Mutating an antibody Fv against a helix-turn-helix protein

The target was a helix-turn-helix DNA binding domain protein from Gracegardnervirinae.

Target sequence (residues cited without a prefix): MDTIEQILELRDKRRPPVADELQEIDDEIAKLVRKALEVDGYSAIELARRLGITRSRVYQLRDRAR

Starting Fv (heavy chain H: and light chain L:, each numbered sequentially): VH: QVQLQESGPGLVKPSETLSLTCTVSGGSVSSDGSFWGWIRQPPGKGLEWIGSIEHTGHTHYNPSLKSRVTISVDTSKNQFSLKMNSMTAADTAVYYCARHGDPDDDDDSRFSSEYFEYWGQGTLVTVSS VL: QSALTQPPSVSGAPGQRVAISCTGSSANIGGGFYVHWYQQLPRTAPKLLIYGNSNRASGVPDRFSGSQSGTSASLVITGLQPEDEADYFCQSYDSSLSEEVFGTGTKVTVL

Modelled complex:
């Protein structure tokens, strides 16, 4: 399963019943976004379009990781 | 402020290749998150996006032009360039280089369209035999 | 047919309000893609006015405002001034064409 597919699966699991679980999911999404950009060499614009977010948000997620 | 300046020939013969360069000052062509574009405008007509290049080297082309367009970056000269093959009279236009802006919006529910924040002054390219 | 359609021209007297529509589809504005607006004075490069549907670019007067609803967007100029006489273009992304698209353009005439 590629990195974009992993991100999409985690996003589908986002349900707002427990704040600690949401934080862990959001932290993992940020790590996978960073990996997609920095290790796997994906375009930030294509990633933004696949995720339905802005290019600025993609960079914010990348920079949040760690 | 970022400033952009187009340079290249103003006249191109049919079937030849257009080569334009955009010189960037007040910023780096390779700065993190930067995104650089080419747009053209036939005289008295509307605007057409040609293509853009990310600071990472990823390119994005208008599908109707993709087969004959190449955009590249020269970091040592702080420039990015446009090559367009097989020019015809229909390609006569003012060519602009531009820097894309970034949205300030952090909303995970909005798709991005990539606006053009800073523009060069434009250069007229005429295709004539 | 253009992906983003604008009226060819609008006019108003100084001090009046004019509105410029930008009509798209579910593949662009209706799909949630932001709309941006540019002013082009005669024989000059376009200048960014509005980005992200409603944010004014630096130095743009408050009399310019943008909005989006459904598959359409609107640029409104209040307190129309002689220097506002220009061409205005909207712009978005079209997912079916896979391209950044500009509107057909609107000439604003100040009477």
């Amino acid at each position: 399963m590629d990195t974009i597919e992993q991100i999409l699966e985690l996003r589908d699991k986002r349900r707002p019943p427990v704040a600690d679980e949401l934080q862990e999911i959001d932290d993992e999404i940020a790590k996978l976004v960073r990996k997609a950009l920095e290790v796997d060499g994906y375009s930030a614009i294509e990633l933004a379009r696949r995720l339905g977010i802005t290019r600025s948000r993609v960079y914010q997620l990348r920079d949040r990781a760690r | 402020q970022v400033q952009l300046q187009e340079s290249g020939p103003g006249l191109v013969k049919p079937s030849e290749t257009l080569s334009l360069t955009c010189t960037v000052s007040g910023g780096s062509v390779s700065s993190d998150g930067s995104f650089w574009g080419w747009i053209r405008q036939p005289p008295g007509k509307g605007l057409e996006w040609i293509g853009s290049i990310e600071h990472t080297g990823h390119t994005h082309y208008n599908p109707s032009l993709k087969s004959r367009v190449t955009i590249s970056v020269d970091t040592s000269k702080n420039q990015f360039s446009l090559k367009m093959n097989s020019m015809t009279a229909a390609d006569t236009a003012v060519y602009y280089c531009a820097r894309h802006g970034d949205p300030d919006d952090d909303d995970d529910s909005r798709f991005s369209s990539e606006y053009f924040e800073y523009w060069g002054q434009g250069t007229l390219v005429t295709v004539s035999s | 047919q253009s992906a983003l359609t604008q009226p060819p021209s609008v006019s108003g007297a100084p001090g009046q309000r004019v509105a410029i529509s930008c009509t798209g589809s579910s593949a662009n504005i209706g799909g949630g893609f932001y709309v941006h607006w540019y002013q082009q004075l005669p024989r000059t490069a376009p200048k960014l006015l509005i980005y992200g549907n409603s944010n004014r670019a630096s130095g743009v007067p408050d009399r310019f405002s943008g909005s989006q609803s459904g598959t359409s967007a609107s640029l409104v100029i209040t307190g129309l001034q002689p220097e506002d006489e220009a061409d205005y273009f909207c712009q978005s992304y079209d997912s079916s064409l896979s391209e950044e698209v500009f509107g057909t353009g609107t000439k604003v005439t100040v009477l």

Every structure and binding outcome described here was predicted by computation, not measured.

1. H:H58N + H:S109P + H:R110L + H:E114D was inferior by the score to the starting Fv, which remained the working design. The mutations replaced a CDR-H2 histidine and, in CDR-H3, stiffened the backbone, removed a positive charge and shortened an acid. Neither antibody could be placed reliably on the target, so no contact explained the difference.

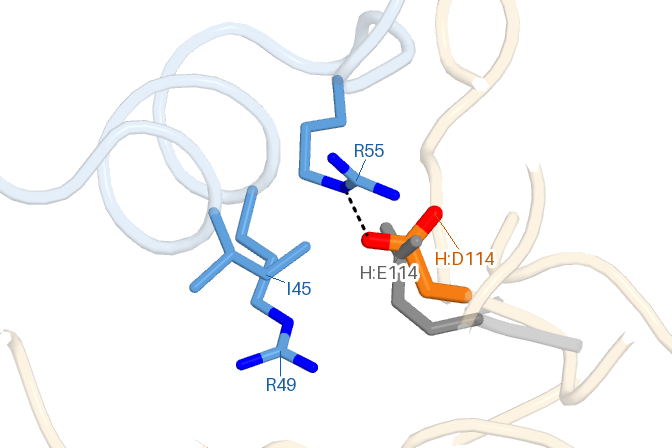
H:E114D with target I45, R49 and R55; in the close-ups, the old side chain is gray, the new one orange and the target's residues blue. These views use one predicted model apiece and draw its polar contacts as dashes; the text follows the consensus of the predictions, so the two can differ.

2. H:E54F + H:H58Q + H:S112N was predicted to weaken binding. CDR-H2 traded an acid for an aromatic ring, and both CDR-H2 and CDR-H3 gained an amide. The binding mode stayed uncertain, leaving the cause open.

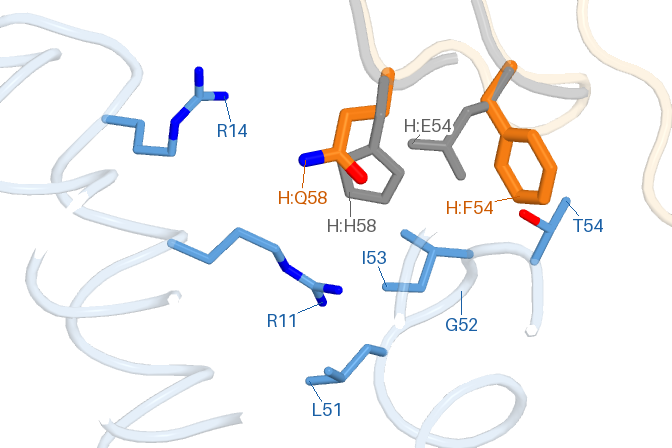
Overlay of H:E54F + H:H58Q with target R11, R14 and L51 to T54.

3. By the score, H:E54S + H:D108G + H:R110P + H:F111L was inferior to the starting design. It removed three charged side chains and an aromatic ring, again without yielding a dependable interface to interpret.

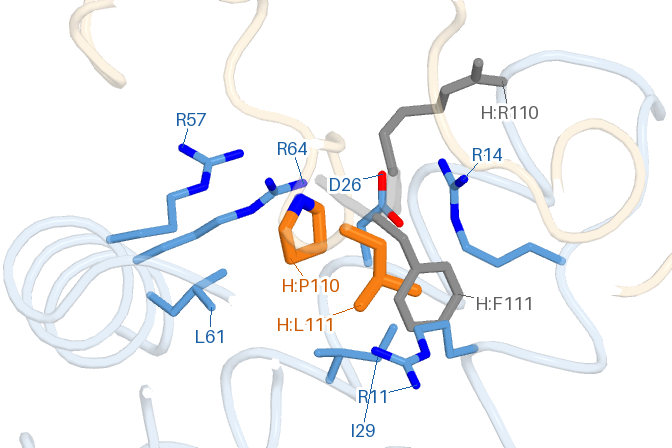
Overlay of H:R110P + H:F111L with target residues including R11, R14 and R57.

4. H:G101N + H:F111P + L:F33Y was predicted to strengthen binding greatly and became the working design. The Fv now had a defined placement. In CDR-H3, H:P111 rested against G52 and H:N101 grazed R55, while L:Y33 in CDR-L1 made no consistent contact. Losing a glycine and gaining a proline may have restricted CDR-H3 to a suitable shape, but the three contributions could not be separated.

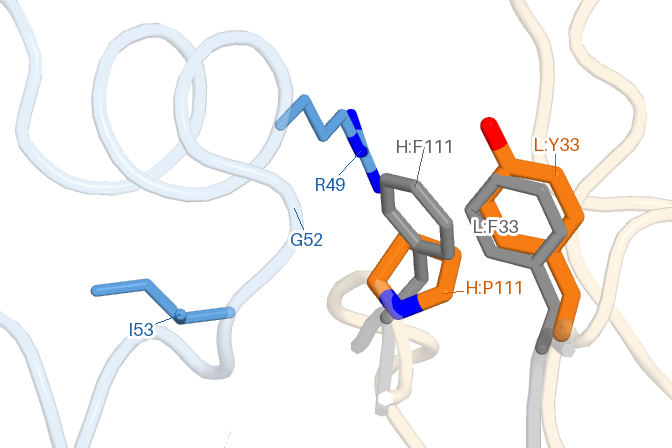
H:F111P + L:F33Y with target R49, G52 and I53.

5. H:F35E + H:P111F + L:Y93H was far inferior by the score. H:F35 in CDR-H1 had lain against I45 and R55, H:P111 against G52, and L:Y93 in CDR-L3 against R49; the variant had no reliable placement. An acid beside hydrophobic I45 was one plausible cost, and reversing the new proline was another.

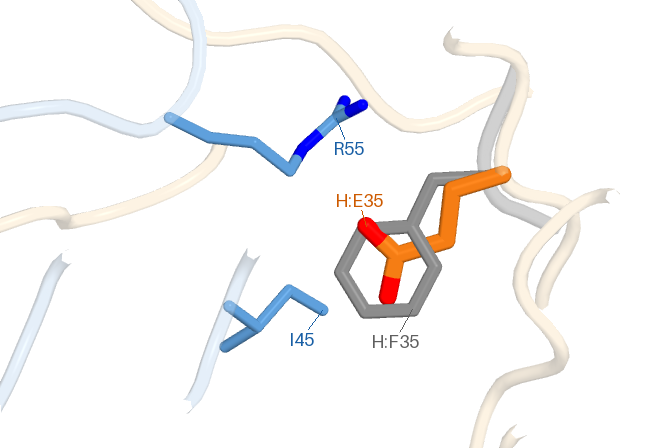
H:F35E with target I45 and R55.

6. With H:F35W + H:E54A + H:H55Y, binding was predicted to weaken sharply, and the docking became uncertain. H:E54 in CDR-H2 had hydrogen-bonded to S43 and the backbone of A44, which an alanine side chain cannot do. Acids generally suit such exposed backbone amides at the start of a helix. Tryptophan may also have crowded I45 and R55, whereas H:H55 had only brushed Y59.

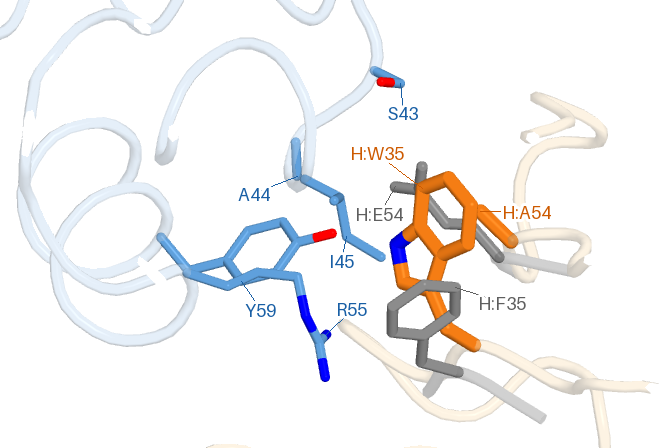
H:F35W + H:E54A with target S43, A44, I45, R55 and Y59.

7. H:H60R + H:S109N + H:R110L proved far inferior by the score and left the binding mode unresolved. H:H60 in CDR-H2 had hydrogen-bonded to S43 and packed against I45 and E46, while the two CDR-H3 residues made only glancing contacts around G52. A long arginine may have fitted poorly where the compact ring had been.

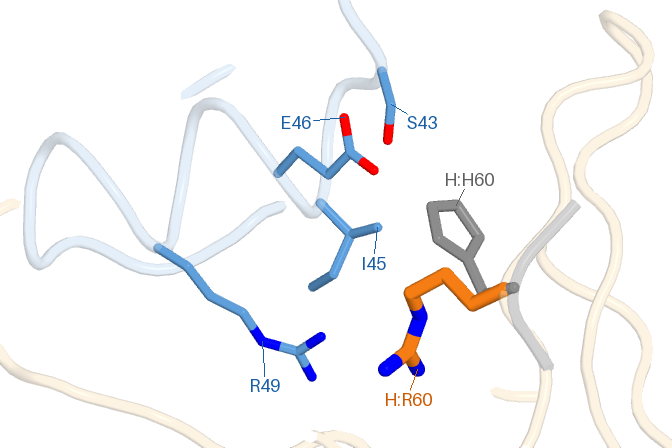
Overlay of H:H60R with target S43, I45, E46 and R49.

8. H:F35S + H:D108G + L:Y93F was predicted to weaken binding severely, and no trustworthy complex emerged. The mutations removed the ring covering I45 and R55, a CDR-H3 acid that had touched I53 and paired with R57, and the hydroxyl of the tyrosine beside R49. Lost packing and a looser loop were both possible causes.

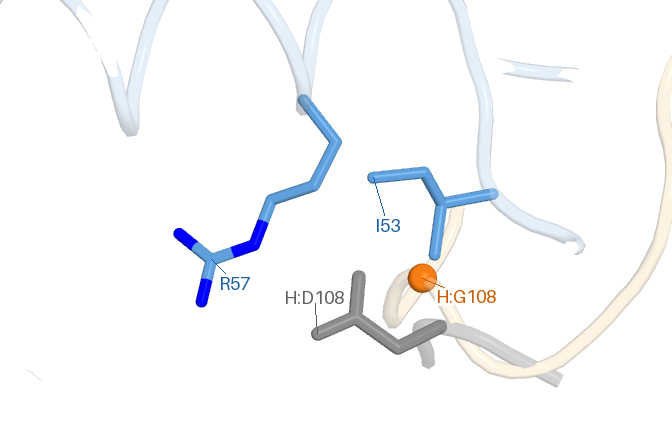
Overlay of H:D108G with target I53 and R57.

9. H:F35L + H:E54K + H:R110Y + L:Y93R was far inferior by the score and could not be docked with confidence. Lysine replaced the hydrogen-bond acceptor at S43 and A44, and arginine replaced the tyrosine against R49. Both positive charges looked ill matched, although the smaller residue at H:35 and the new ring at H:110 could have contributed.

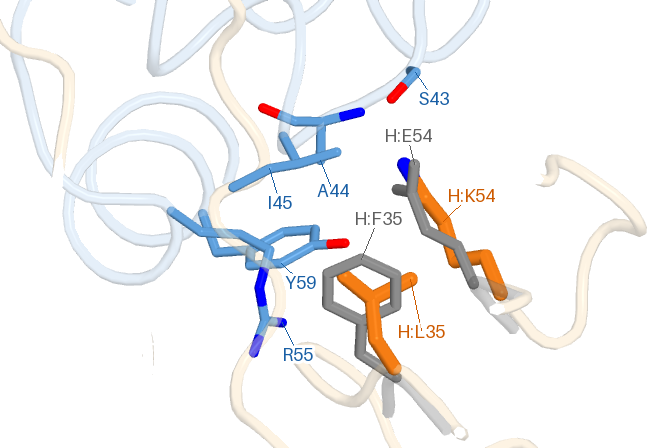
Overlay of H:E54K + H:F35L with target S43, A44, I45, R55 and Y59.

10. A large weakening of binding was predicted for H:D102S + L:Y93R + L:E100R, whose placement was unreliable. H:D102 in CDR-H3 had hydrogen-bonded to T54, S56 and the backbone of R55 and S56, apparently capping a second helix. L:E100 in CDR-L3 had formed a salt bridge with R49. Removing both acids while adding two arginines probably clashed with this basic surface.

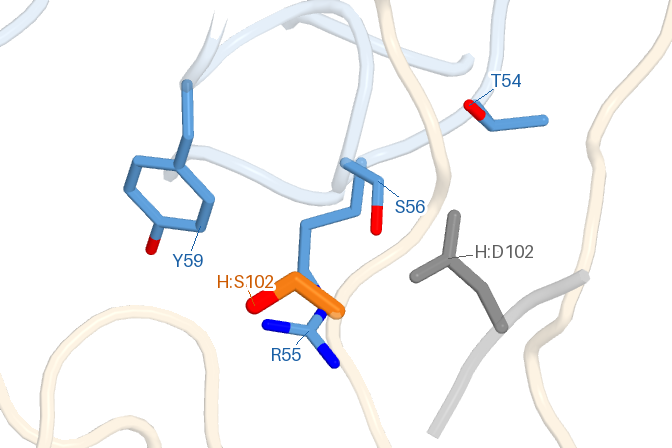
Overlay of H:D102S with target T54, R55, S56 and Y59.

11. H:D105G + H:P111I + H:S112R was inferior by the score, though it still docked. H:S112 had made a main-chain hydrogen bond with I53, packed against T54 and bonded to the R55 backbone; arginine merely leaned on G52. H:I111 only skimmed G52, and H:G105 lost a faint contact with T54. CDR-H3 seemed to have loosened its hold on this turn.

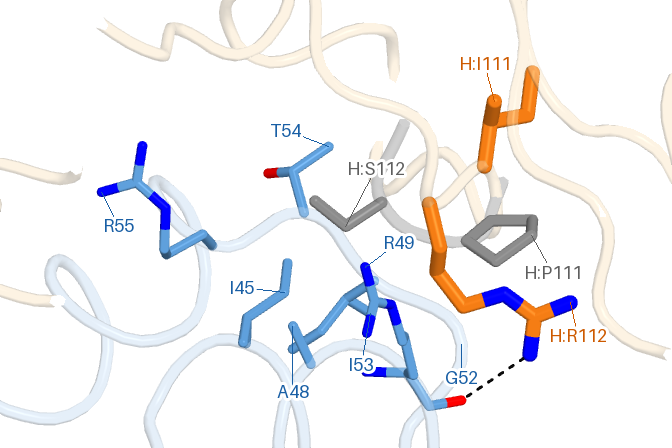
H:S112R + H:P111I with target I45, A48, R49 and G52 to R55.

12. H:H100R + H:D105N + H:D108R was predicted to weaken binding greatly, with no dependable docking. H:H100 and H:D105 had been marginal contacts for R55 and T54 respectively, while H:D108 had paired with R57. Making CDR-H3 so much more positive near R55 and R57 probably introduced repulsion.

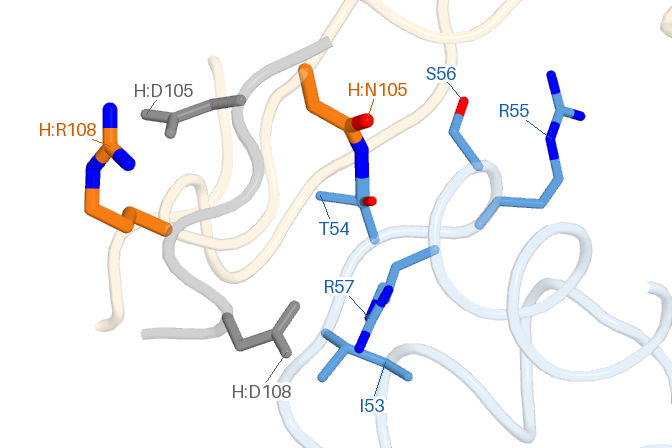
H:D108R + H:D105N with target I53 to R57.

13. H:P103Y + H:D108E + H:S112N was superior by the score and was carried forward. H:N112 kept the serine's contacts and added packing against R55, while H:Y103, like the proline, only grazed T54. H:E108 no longer held I53 or R57, so that salt bridge was dispensable here. Elsewhere, H:D104 took over from H:D102 in bonding to T54 and H:E54 gained packing with I45, while H:H60 lost its packing with E46 and H:P111 with G52. The gain may have reflected this overall readjustment; H:S112N had also been part of the inferior step 2.

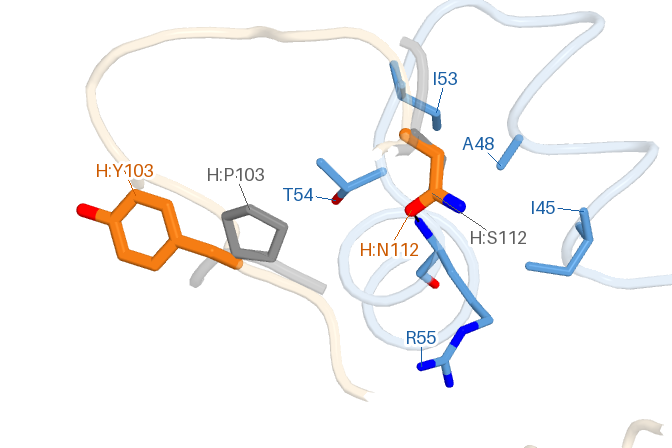
H:S112N + H:P103Y with target I45, A48, I53, T54 and R55.

14. For H:N101Q + H:D102I + H:R110K, predicted binding weakened drastically and the placement became uncertain. H:D102 had bonded to S56 and the R55 and S56 backbone, and by now also formed a salt bridge with R55. An isoleucine side chain could supply none of this, making it the likeliest cause. H:N101 had scarcely reached R55, and H:R110 had bonded to T54 through its main chain, as lysine could in principle do.

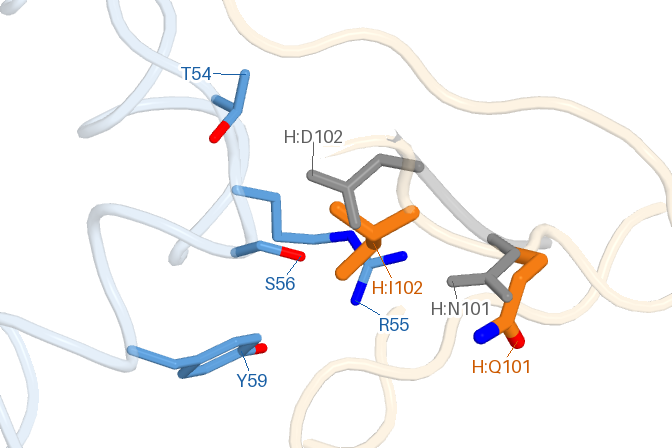
Overlay of H:D102I + H:N101Q with target T54, R55, S56 and Y59.

15. H:G33R + H:D107S + H:S109R + L:N55K was predicted to strengthen binding, and all four mutations joined the working design. H:R33 in CDR-H1 retained the glycine's backbone hydrogen bond to R55, and added packing against Y59 and a salt bridge with D63. H:R109 packed against I53, which serine had only brushed. These gains apparently outweighed the like charges of R62 near H:R33 and R11 near H:R109, plus a lost bond from the H:D105 backbone to R57. Neither H:107 nor L:55 made a stable contact before or after.

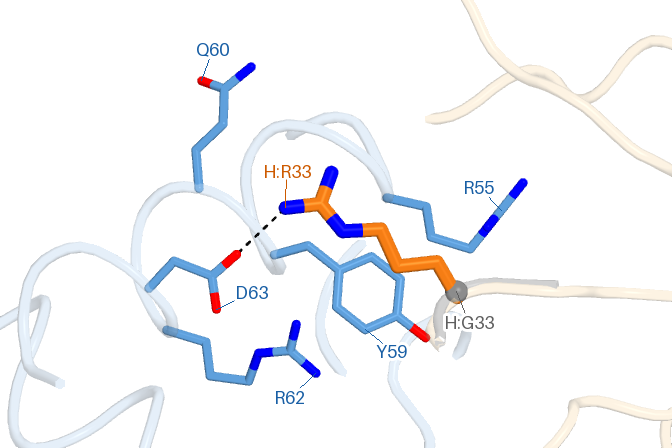
H:G33R with target R55, Y59, Q60, R62 and D63.

16. H:D32S + H:R33K + H:R109K + H:P111A was far inferior by the score. H:S32 gave up the aspartate's salt bridge with R62. H:K33 still contacted R55 and Y59 but not D63, H:K109 left I53 and merely grazed G52, and H:A111 lost the proline's light contacts. Also gone were the H:D102 salt bridge to R55, the H:D104 bond to T54 and H:E54 packing with I45. Lysine preserved the charge, but perhaps lacked arginine's reach and broad guanidinium group.

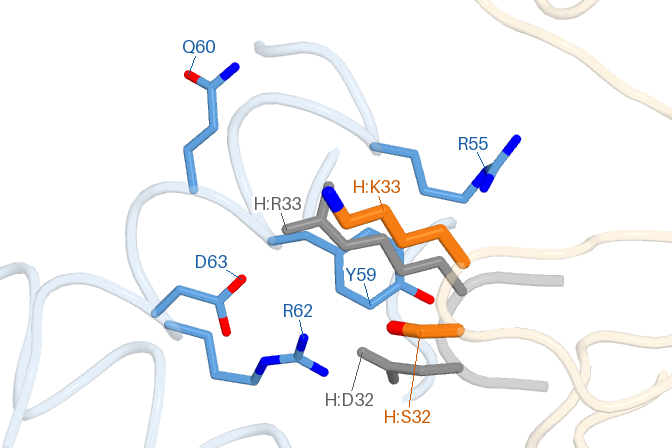
H:R33K + H:D32S with target R55, Y59, Q60, R62 and D63.

17. H:R33S + H:F35L + H:R110W + H:N112Y was predicted to weaken binding greatly. H:S33 lost the D63 salt bridge, and H:W110 exchanged the main-chain bond with T54 for packing against I53. H:Y112 abandoned I53 to R55, instead lying against I45, A48 and R49 and hydrogen-bonding to R49. H:L35 still covered I45 and R55, but H:D102 lost its salt bridge. The new aromatic packing apparently could not repay the lost polar contacts.

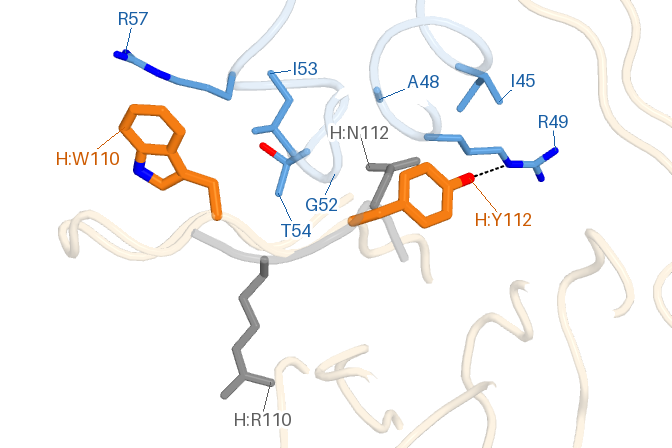
H:N112Y + H:R110W with target I45, A48, R49, G52 to T54 and R57.

The best design came from step 15, carried the mutations of steps 4, 13 and 15, and was far superior to the start by the score: VH: QVQLQESGPGLVKPSETLSLTCTVSGGSVSSDRSFWGWIRQPPGKGLEWIGSIEHTGHTHYNPSLKSRVTISVDTSKNQFSLKMNSMTAADTAVYYCARHNDYDDDSERRPNSEYFEYWGQGTLVTVSS VL: QSALTQPPSVSGAPGQRVAISCTGSSANIGGGYYVHWYQQLPRTAPKLLIYGNSKRASGVPDRFSGSQSGTSASLVITGLQPEDEADYFCQSYDSSLSEEVFGTGTKVTVL

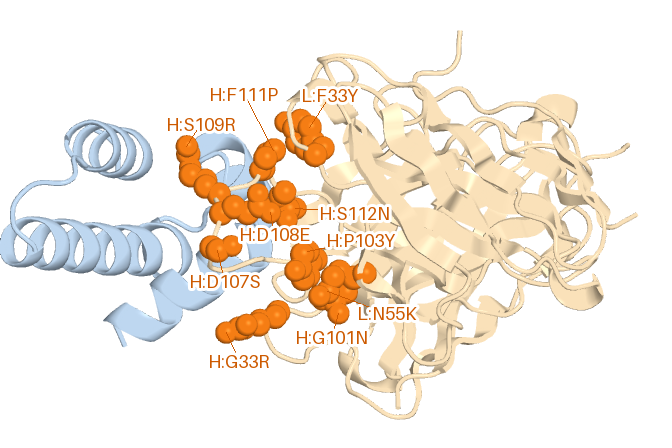
The final complex, with the target pale blue, the binder pale orange and side chains that differ from the start as orange spheres.

The predictions favored a CDR-H3 that followed the target's I53 to S56 backbone closely. That meant aspartates at H:102 for R55 and S56 and at H:104 for T54, a compact polar residue such as asparagine at H:112, a main-chain bond from H:110, and a glutamate at H:114 paired with R55. H:N101 and H:P111 may have helped shape the loop.

Around it, the favored design had an acid at H:54 and histidines at H:58 and H:60 against G41 to I45, phenylalanine at H:35 over I45 and R55, and tyrosine at L:93 against R49. H:D32 and H:R33 matched the charges of R62 and D63, and H:R109 packed against I53.

The predictions argued against removing the acids at the two helix starts, adding positive side chains facing R49, R55 or R57, and putting bulky residues at H:112. Because every step combined mutations, these preferences for single positions remained inferences.